# Binding a helix and strands on a DUF1330 protein

A leucine on a target helix, flanked by lysines and followed a turn later by a proline, offered a hydrophobic foothold on a highly charged surface. The target was a DUF1330 domain-containing protein from Alphaproteobacteria, and its partner was an 84-residue minibinder. All complex structures and effects on binding were computed, not measured.

Target sequence: MKGYWVCIYEKIHNEEKLKDYALKAKPAVEKFSGKFIIRGGKNRTNDGINSPRTVVVEFPDYNTAIECYDSKDYKEAHNILIGHAERHHQIVEGS

Starting binder: SNMSPLERRYRELERRMSQLAREAMDNLKDEAYFDRLLNEISALYPEAMAVAAESERQGGPELPDNDEWSVPEQYEYLRRKRAQ

Folding the sequences together gives this model.
Amino acid sequence: MKGYWVCIYEKIHNEEKLKDYALKAKPAVEKFSGKFIIRGGKNRTNDGINSPRTVVVEFPDYNTAIECYDSKDYKEAHNILIGHAERHHQIVEGS
Amino acid sequence: SNMSPLERRYRELERRMSQLAREAMDNLKDEAYFDRLLNEISALYPEAMAVAAESERQGGPELPDNDEWSVPEQYEYLRRKRAQ
Repeated sequence: MKGYWVCIYEKIHNEEKLKDYALKAKPAVEKFSGKFIIRGGKNRTNDGINSPRTVVVEFPDYNTAIECYDSKDYKEAHNILIGHAERHHQIVEGS
Repeated sequence: SNMSPLERRYRELERRMSQLAREAMDNLKDEAYFDRLLNEISALYPEAMAVAAESERQGGPELPDNDEWSVPEQYEYLRRKRAQ
């Protein structure tokens, strides 16, 4: 069973900080064999709070998705984003 | 784990270029090192595109994917960022 990062942004306060984060996060994610299957594609919010951006990353399994999030490289990237965007980030096991 | 050897090679090259891009962003103020990192990206890119094209010709998925931030876009962003 695959592992997934499911990330729904609520607000983006600083687009440049988001881009800096994204550039550093990509190699961190790929180091753990993560694959971006949704990355800011066109979207429509039908219910709930509007979301400008959704990101979904697929990993080989749930534990690998956890290890990636807790990794040094990802934490360094994530620190750039803290305070500049508001998002729900969940790690969830697939079917 | 079901990747063809060509798709796997493409992902290795793309991963290497992404690592170089991250390192370049961490060193925006070291002109010589930054330029060397961007030159390394430029040196890898032709092989990556050749491997991607051959992989697709053999029936593999389109590479790079539509939703990926392309290497040329990353390269241009880094150059603009440094110029600031």

That leucine, target Leu23, lay against binder Met25 in the first helix, Trp69 in a loop, and Tyr77 and Leu78 in the third helix. Around them, binder Glu14, Asp26 and Lys81 formed salt bridges with target Lys26, Lys24 and Asp20, respectively. Each candidate was built on and compared with the baseline, meaning the best design up to that point.

## The binder's two contact helices and loop

Predicted binding worsened with p.Arg22Asp + p.Asp67Asn. In the first helix, binder Arg22 had rested against target Lys24, Pro27 and Asp73 and formed a salt bridge with Glu76, while the loop's Asp67 had only grazed target Arg39. The candidate could not be placed reliably on the target. An aspartate may have been repelled by the target's nearby acids, but the effects of the two substitutions could not be separated.

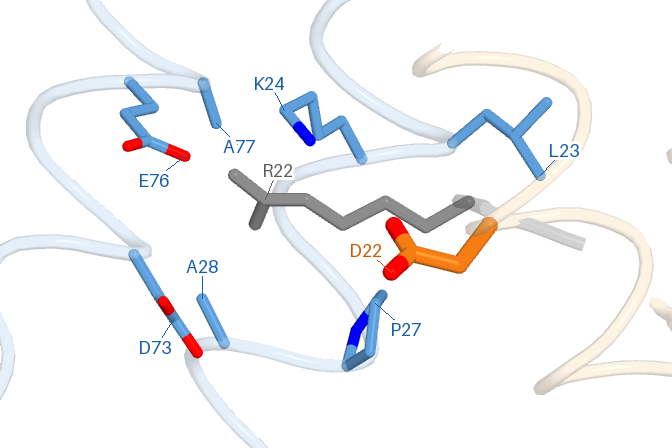
The p.Arg22Asp site, with the old side chain gray, the new one orange, and target residues including Lys24, Pro27 and Glu76 blue. Dashes in these pictures mark polar contacts in a single prediction; the text follows the consensus of the predictions, so the two can differ.

Against the target, the p.Asp65Tyr candidate was predicted to perform worse than the baseline. Binder Asp65, in the loop, had no stable target partner, and the tyrosine version gave no dependable model of the complex. The contacts did not explain this loss.

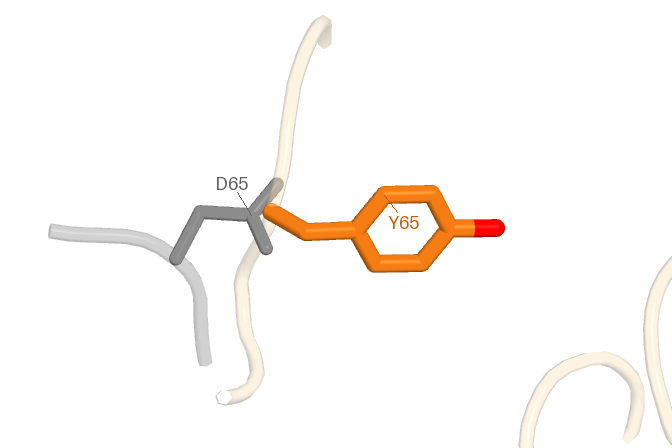
The p.Asp65Tyr site, old binder overlaid on the new pose, with no target residue close enough to draw.

The p.Tyr77Asp candidate was expected to bind more weakly than the baseline. Binder Tyr77 had lain against target Lys19 and Leu23 and hydrogen-bonded to Asp20. The new binding arrangement was uncertain, but aspartate presumably removed the aromatic cover and brought a negative charge toward another acid.

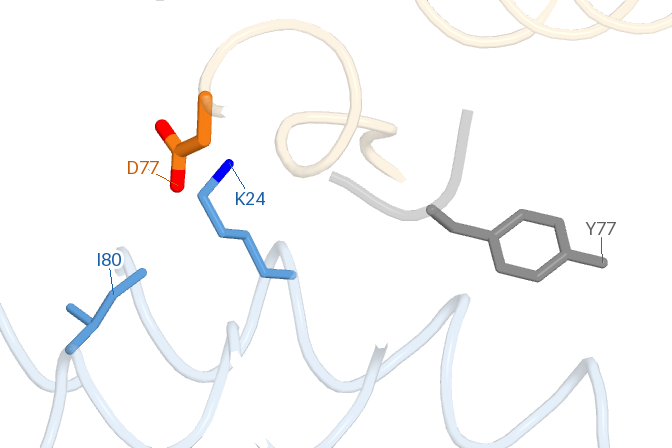
The p.Tyr77Asp site, old binder overlaid on the new pose, with target Lys24 and Ile80.

With p.Arg22Gln + p.Trp69Tyr, computed affinity fell, and no convincing complex emerged. Glutamine lacked the charge behind binder Arg22's salt bridge, and tyrosine offered a smaller ring where Trp69 had met target Lys19 and Leu23. Either substitution could have been responsible.

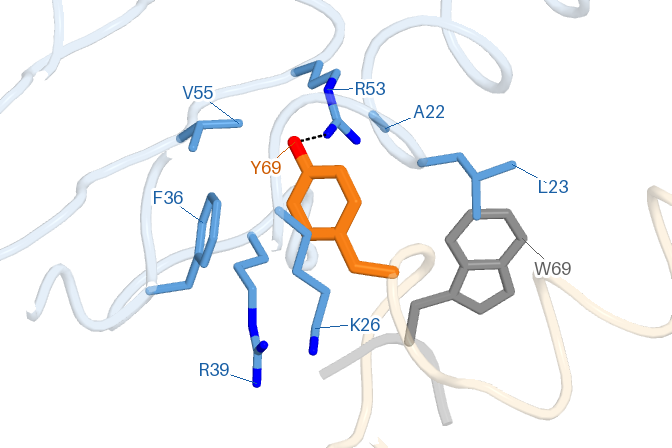
The p.Trp69Tyr site, with target residues including Leu23, Phe36 and Arg39.

The predicted effect of p.Ser18Tyr + p.Asp65Asn was to reduce binding. Binder Ser18, in the first helix, had sat against target Pro27, whereas Asp65 had no lasting contact. A bulky ring may have crowded the helices, although the paired substitutions and an unresolved binding mode left this open.

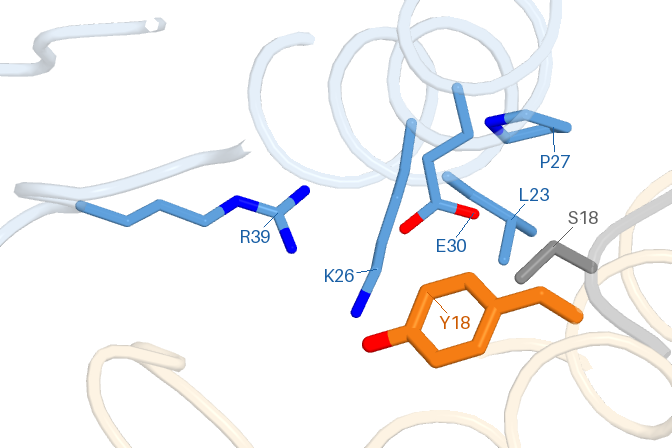
The p.Ser18Tyr site, with target residues including Lys26, Pro27 and Glu30.

Relative to the baseline, still the starting design, p.Arg22Ala greatly raised predicted affinity. Alanine gave up arginine's salt bridge to target Glu76 and its hydrogen bonds to the backbone of Lys24 and Asp73, yet still nestled against Lys24 and Pro27. Binder Asp26 gained packing against target Lys24, and binder Asn66 gained a hydrogen bond to the backbone of target Ile37.

Removing a long, positive side chain from beside a lysine probably relieved both crowding and repulsion. A residue rich in contacts could evidently cost more than it contributed. This candidate became the baseline.

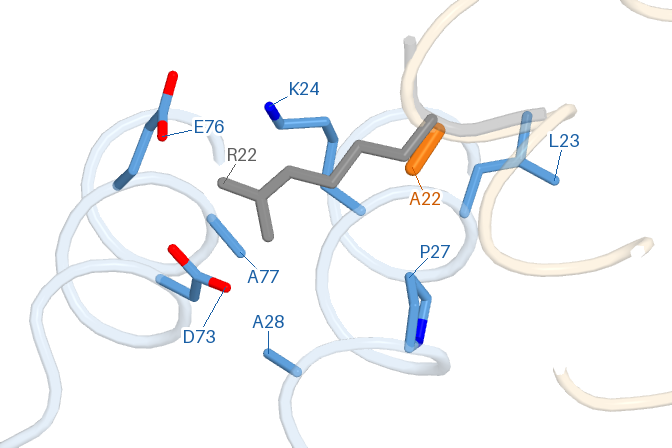
The p.Arg22Ala site, with target residues including Lys24, Pro27, Asp73 and Glu76.

## The target's strands and neighboring helix

Modelled binding held with p.Asp65Leu. In the new baseline, binder Asp65 formed a salt bridge with target Lys35, while leucine merely brushed target Phe36. The bridge therefore seemed dispensable, as exposed ion pairs often are. The substitution was not kept.

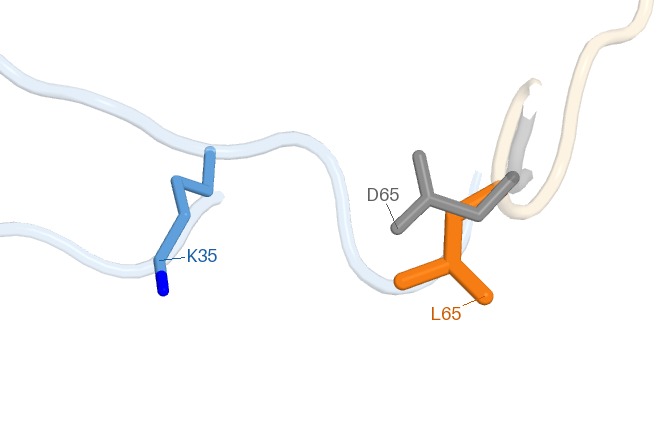
The p.Asp65Leu site, with target Lys35.

The p.Ser18Tyr + p.Asp26Arg candidate performed far worse than the baseline in the predictions. Binder Ser18 had fitted against target Lys26 and Pro27, and binder Asp26 had paired with target Lys24. No trustworthy placement remained. Both bulk at position 18 and charge reversal opposite a lysine were plausible causes.

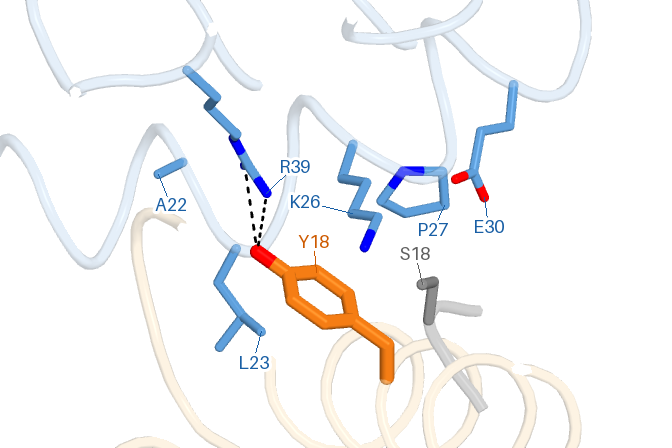
The p.Ser18Tyr site, with target residues including Leu23, Lys26 and Pro27.

The p.Ala22Asp + p.Trp69Glu candidate was expected to bind far more weakly than the baseline. Binder Ala22 had touched target Lys24 and Pro27, and binder Trp69 had lain against target Lys19, Ala22 and Arg39. The complex became ill-defined, perhaps because two packing side chains had given way to carboxylates, which are costly to remove from water.

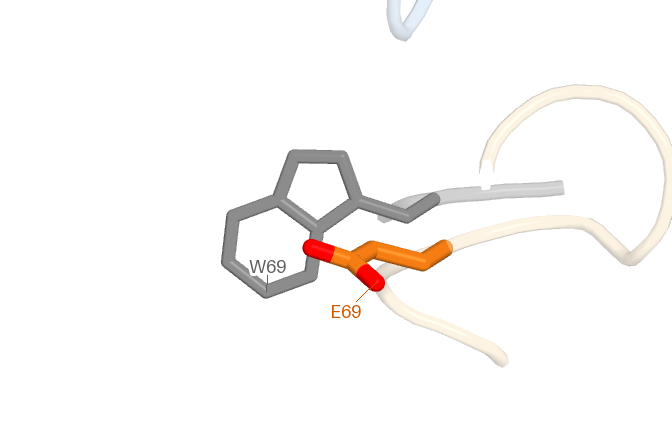
The p.Trp69Glu site, old binder overlaid on the new pose, with no target residue within drawing range.

With p.Asn66Glu + p.Asp67Asn, predicted affinity fell. Binder Asn66 had hydrogen-bonded to the backbone of target Ile37, but glutamate, whose side chain cannot donate such a bond, found no steady partner. Position 67 lost its salt bridge to target Arg39, keeping only faint contact with Arg39 and Gly41, and binder Ser18 left target Pro27. A new bridge from binder Glu68 to target Arg39 apparently did not compensate.

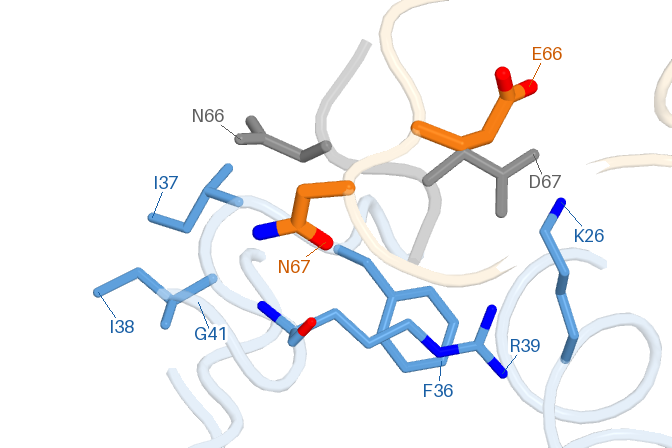
The p.Asn66Glu + p.Asp67Asn sites, with target residues including Ile37, Arg39 and Gly41.

## Target Leu23 and the interface rim

The p.Ala22Gly substitution did essentially nothing to computed binding. Alanine's packing against target Lys24 and Pro27 gave way to glancing contacts with those residues and Leu23. This suggested that small size mattered more than the methyl group itself. Alanine stayed in the baseline.

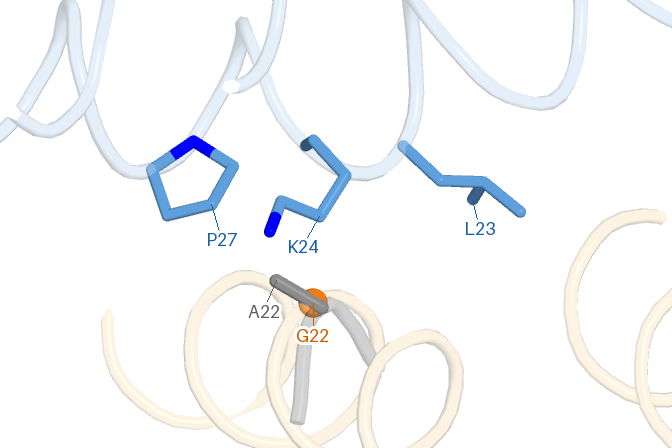
The p.Ala22Gly site, with target Leu23, Lys24 and Pro27.

Compared with the baseline, p.Met25Leu raised predicted affinity. Binder Met25 had contacted target Asp20 and Leu23, and leucine kept both while also reaching Lys24. Its branched, less flexible side chain may have better fitted the surface formed by target Leu23 and the lysine's hydrocarbon stem. The substitution was carried forward.

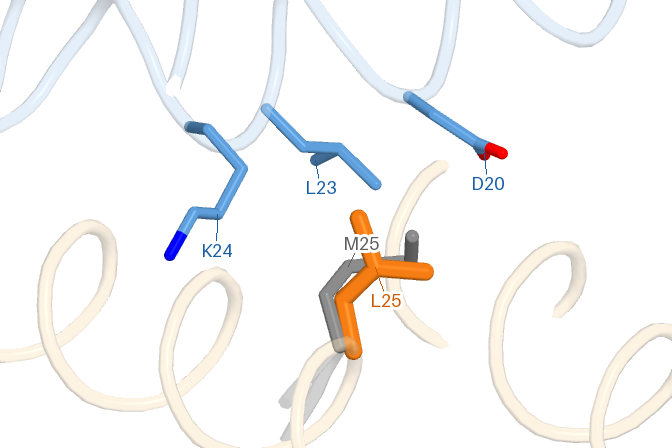
The p.Met25Leu site, with target Asp20, Leu23 and Lys24.

Predicted binding worsened sharply with p.Ala21Arg + p.Leu25Val. Binder Ala21 had scarcely reached target Leu23; arginine lay against it but brought positive charge near target Lys26. The shorter valine retained target Leu23 and Lys24 but lost Asp20. Binder Arg15 and Glu68 also lost packing against target Glu30 and Arg39, respectively. Repulsion and reduced reach could both have contributed.

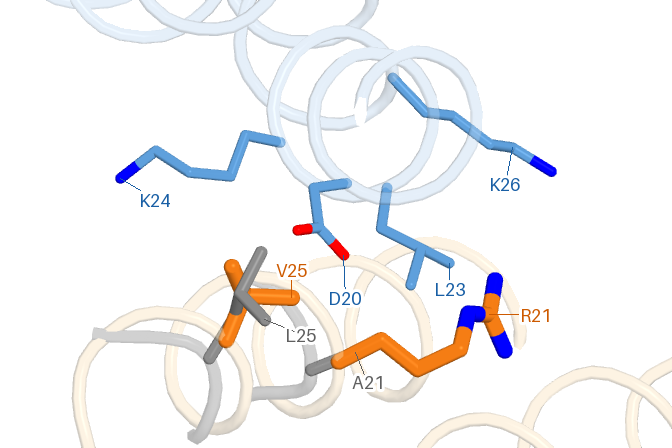
The p.Ala21Arg + p.Leu25Val sites, with target Asp20, Leu23, Lys24 and Lys26.

The p.Pro64Val candidate was modelled as performing on par with the baseline. Neither residue at this loop position engaged the target consistently. Among the shifts elsewhere, binder Ser18 gained a hydrogen bond to target Lys26, and binder Glu68 lost packing against target Arg39. Proline was retained.

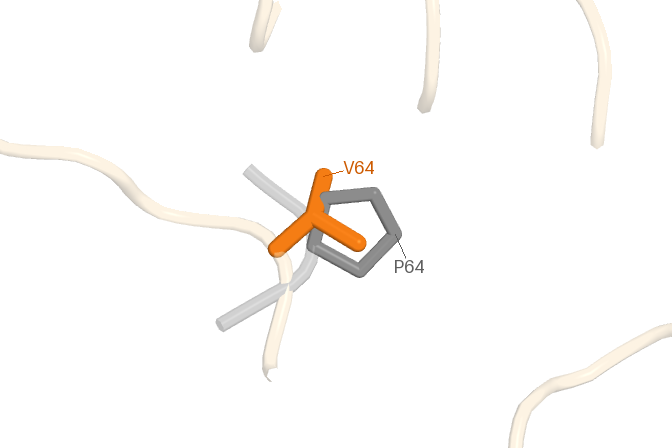
The p.Pro64Val site, with no target residue near enough to show.

The p.Ala21Leu + p.Tyr75Met candidate was expected to bind more strongly than the baseline. Binder Leu21 only skimmed target Leu23, as alanine had, and position 75 in the third helix had no steady partner before or after. Binder Ser18 gained its hydrogen bond to target Lys26, while binder Arg15 and Lys81 lost packing against target Glu30 and Asp20. That same bond had appeared with p.Pro64Val without net benefit, so the contacts left the gain unexplained. Both substitutions entered the baseline.

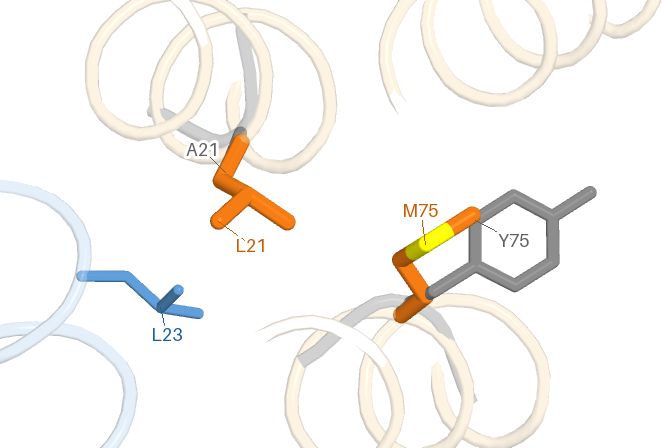
The p.Ala21Leu + p.Tyr75Met sites, with target Leu23.

## Target Pro27 and the basic side chains

With p.Gln19Arg, computed affinity stayed where it was. Both side chains made only marginal contact with target Pro27 from the first helix, and binder Arg15 regained packing against target Glu30. The position seemed peripheral enough to tolerate a charge, and the baseline was unchanged.

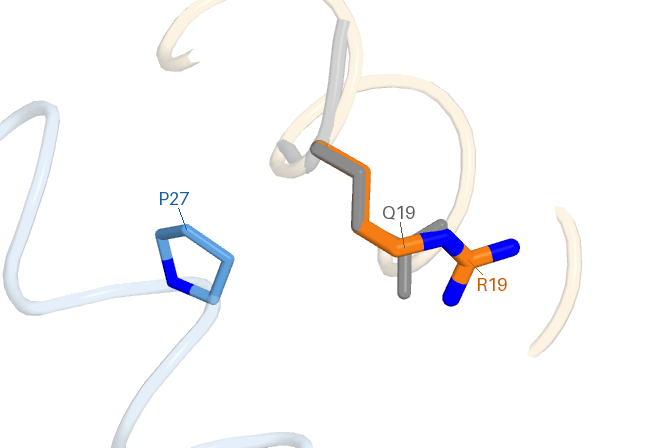
The p.Gln19Arg site, with target Pro27.

The predicted effect of p.Ala22Leu was a large reduction in binding. Leucine touched target Pro27 as well as alanine's partner Lys24, and binder Leu21 settled against target Leu23. However, binder Leu25 and Asp26 both lost packing against target Lys24, and binder Ser18 lost its hydrogen bond to target Lys26. The larger side chain probably acted as a wedge that displaced its neighbors.

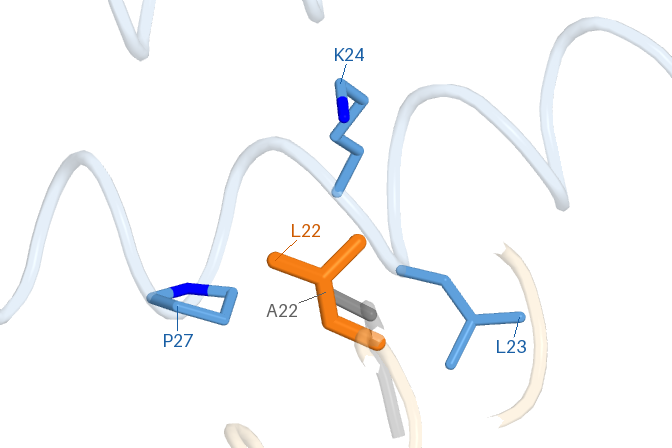
The p.Ala22Leu site, with target Leu23, Lys24 and Pro27.

The pair p.Asp26Asn + p.Glu68Asp kept predicted affinity at baseline. Binder Asn26 replaced packing and a salt bridge with a hydrogen bond to the same target Lys24. In the loop, Asp68 preserved glutamate's contact with target Arg39 and its salt bridge to Arg53, while binder Arg15 again met target Glu30. Keeping the same polar partners appeared sufficient, but neither substitution was adopted.

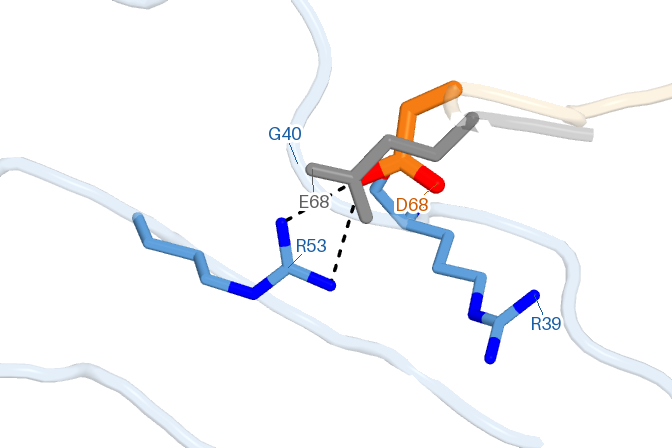
The p.Glu68Asp site, with target Arg39, Gly40 and Arg53.

## The whole interface

The best design carried p.Ala21Leu + p.Arg22Ala + p.Met25Leu + p.Tyr75Met. Its predicted binding was far better than that of the starting design, and its interface was modelled with confidence.

Final binder: SNMSPLERRYRELERRMSQLLAEALDNLKDEAYFDRLLNEISALYPEAMAVAAESERQGGPELPDNDEWSVPEQMEYLRRKRAQ

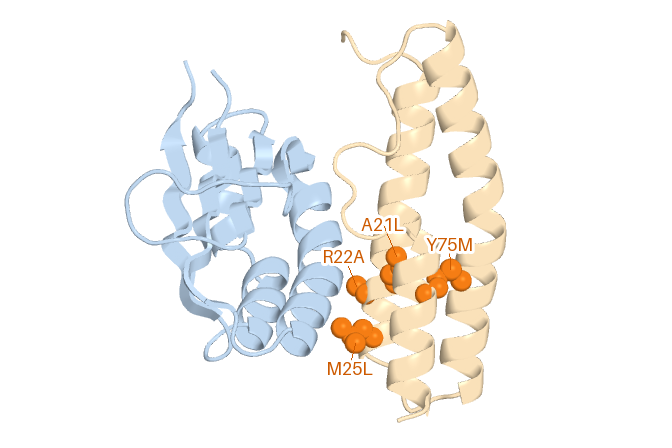
The final complex, with the target pale blue, the binder pale orange, and side chains that differ from the start as orange spheres.

Above all, the predictions favored a small residue, alanine or glycine, at binder position 22, opposite target Lys24 and Pro27. They also favored leucine at position 25, across target Asp20, Leu23 and Lys24. Binder Leu21 and Met75 were supported only as a pair.

The favored design covered target Lys19 and Leu23 with binder Trp69, Tyr77 and Leu78, although only Tyr77 was tested alone. Around this patch, binder Ser18 hydrogen-bonded to target Lys26 and Glu30, and binder Asn66 to the strand backbone at target Phe36 and Ile37. Acids at binder positions 14, 26, 65 and 68 met target Lys26, Lys24, Lys35 and Arg53, with the charges at 26 and 65 apparently optional.

The predictions disfavored bulk at binder position 22, aspartate at 77 and, in the starting design, tyrosine at 65. On the weaker evidence of paired substitutions, they also argued against tyrosine at 18, acids at 22, 66 or 69, and arginine at 21 or 26, beside the target's lysines.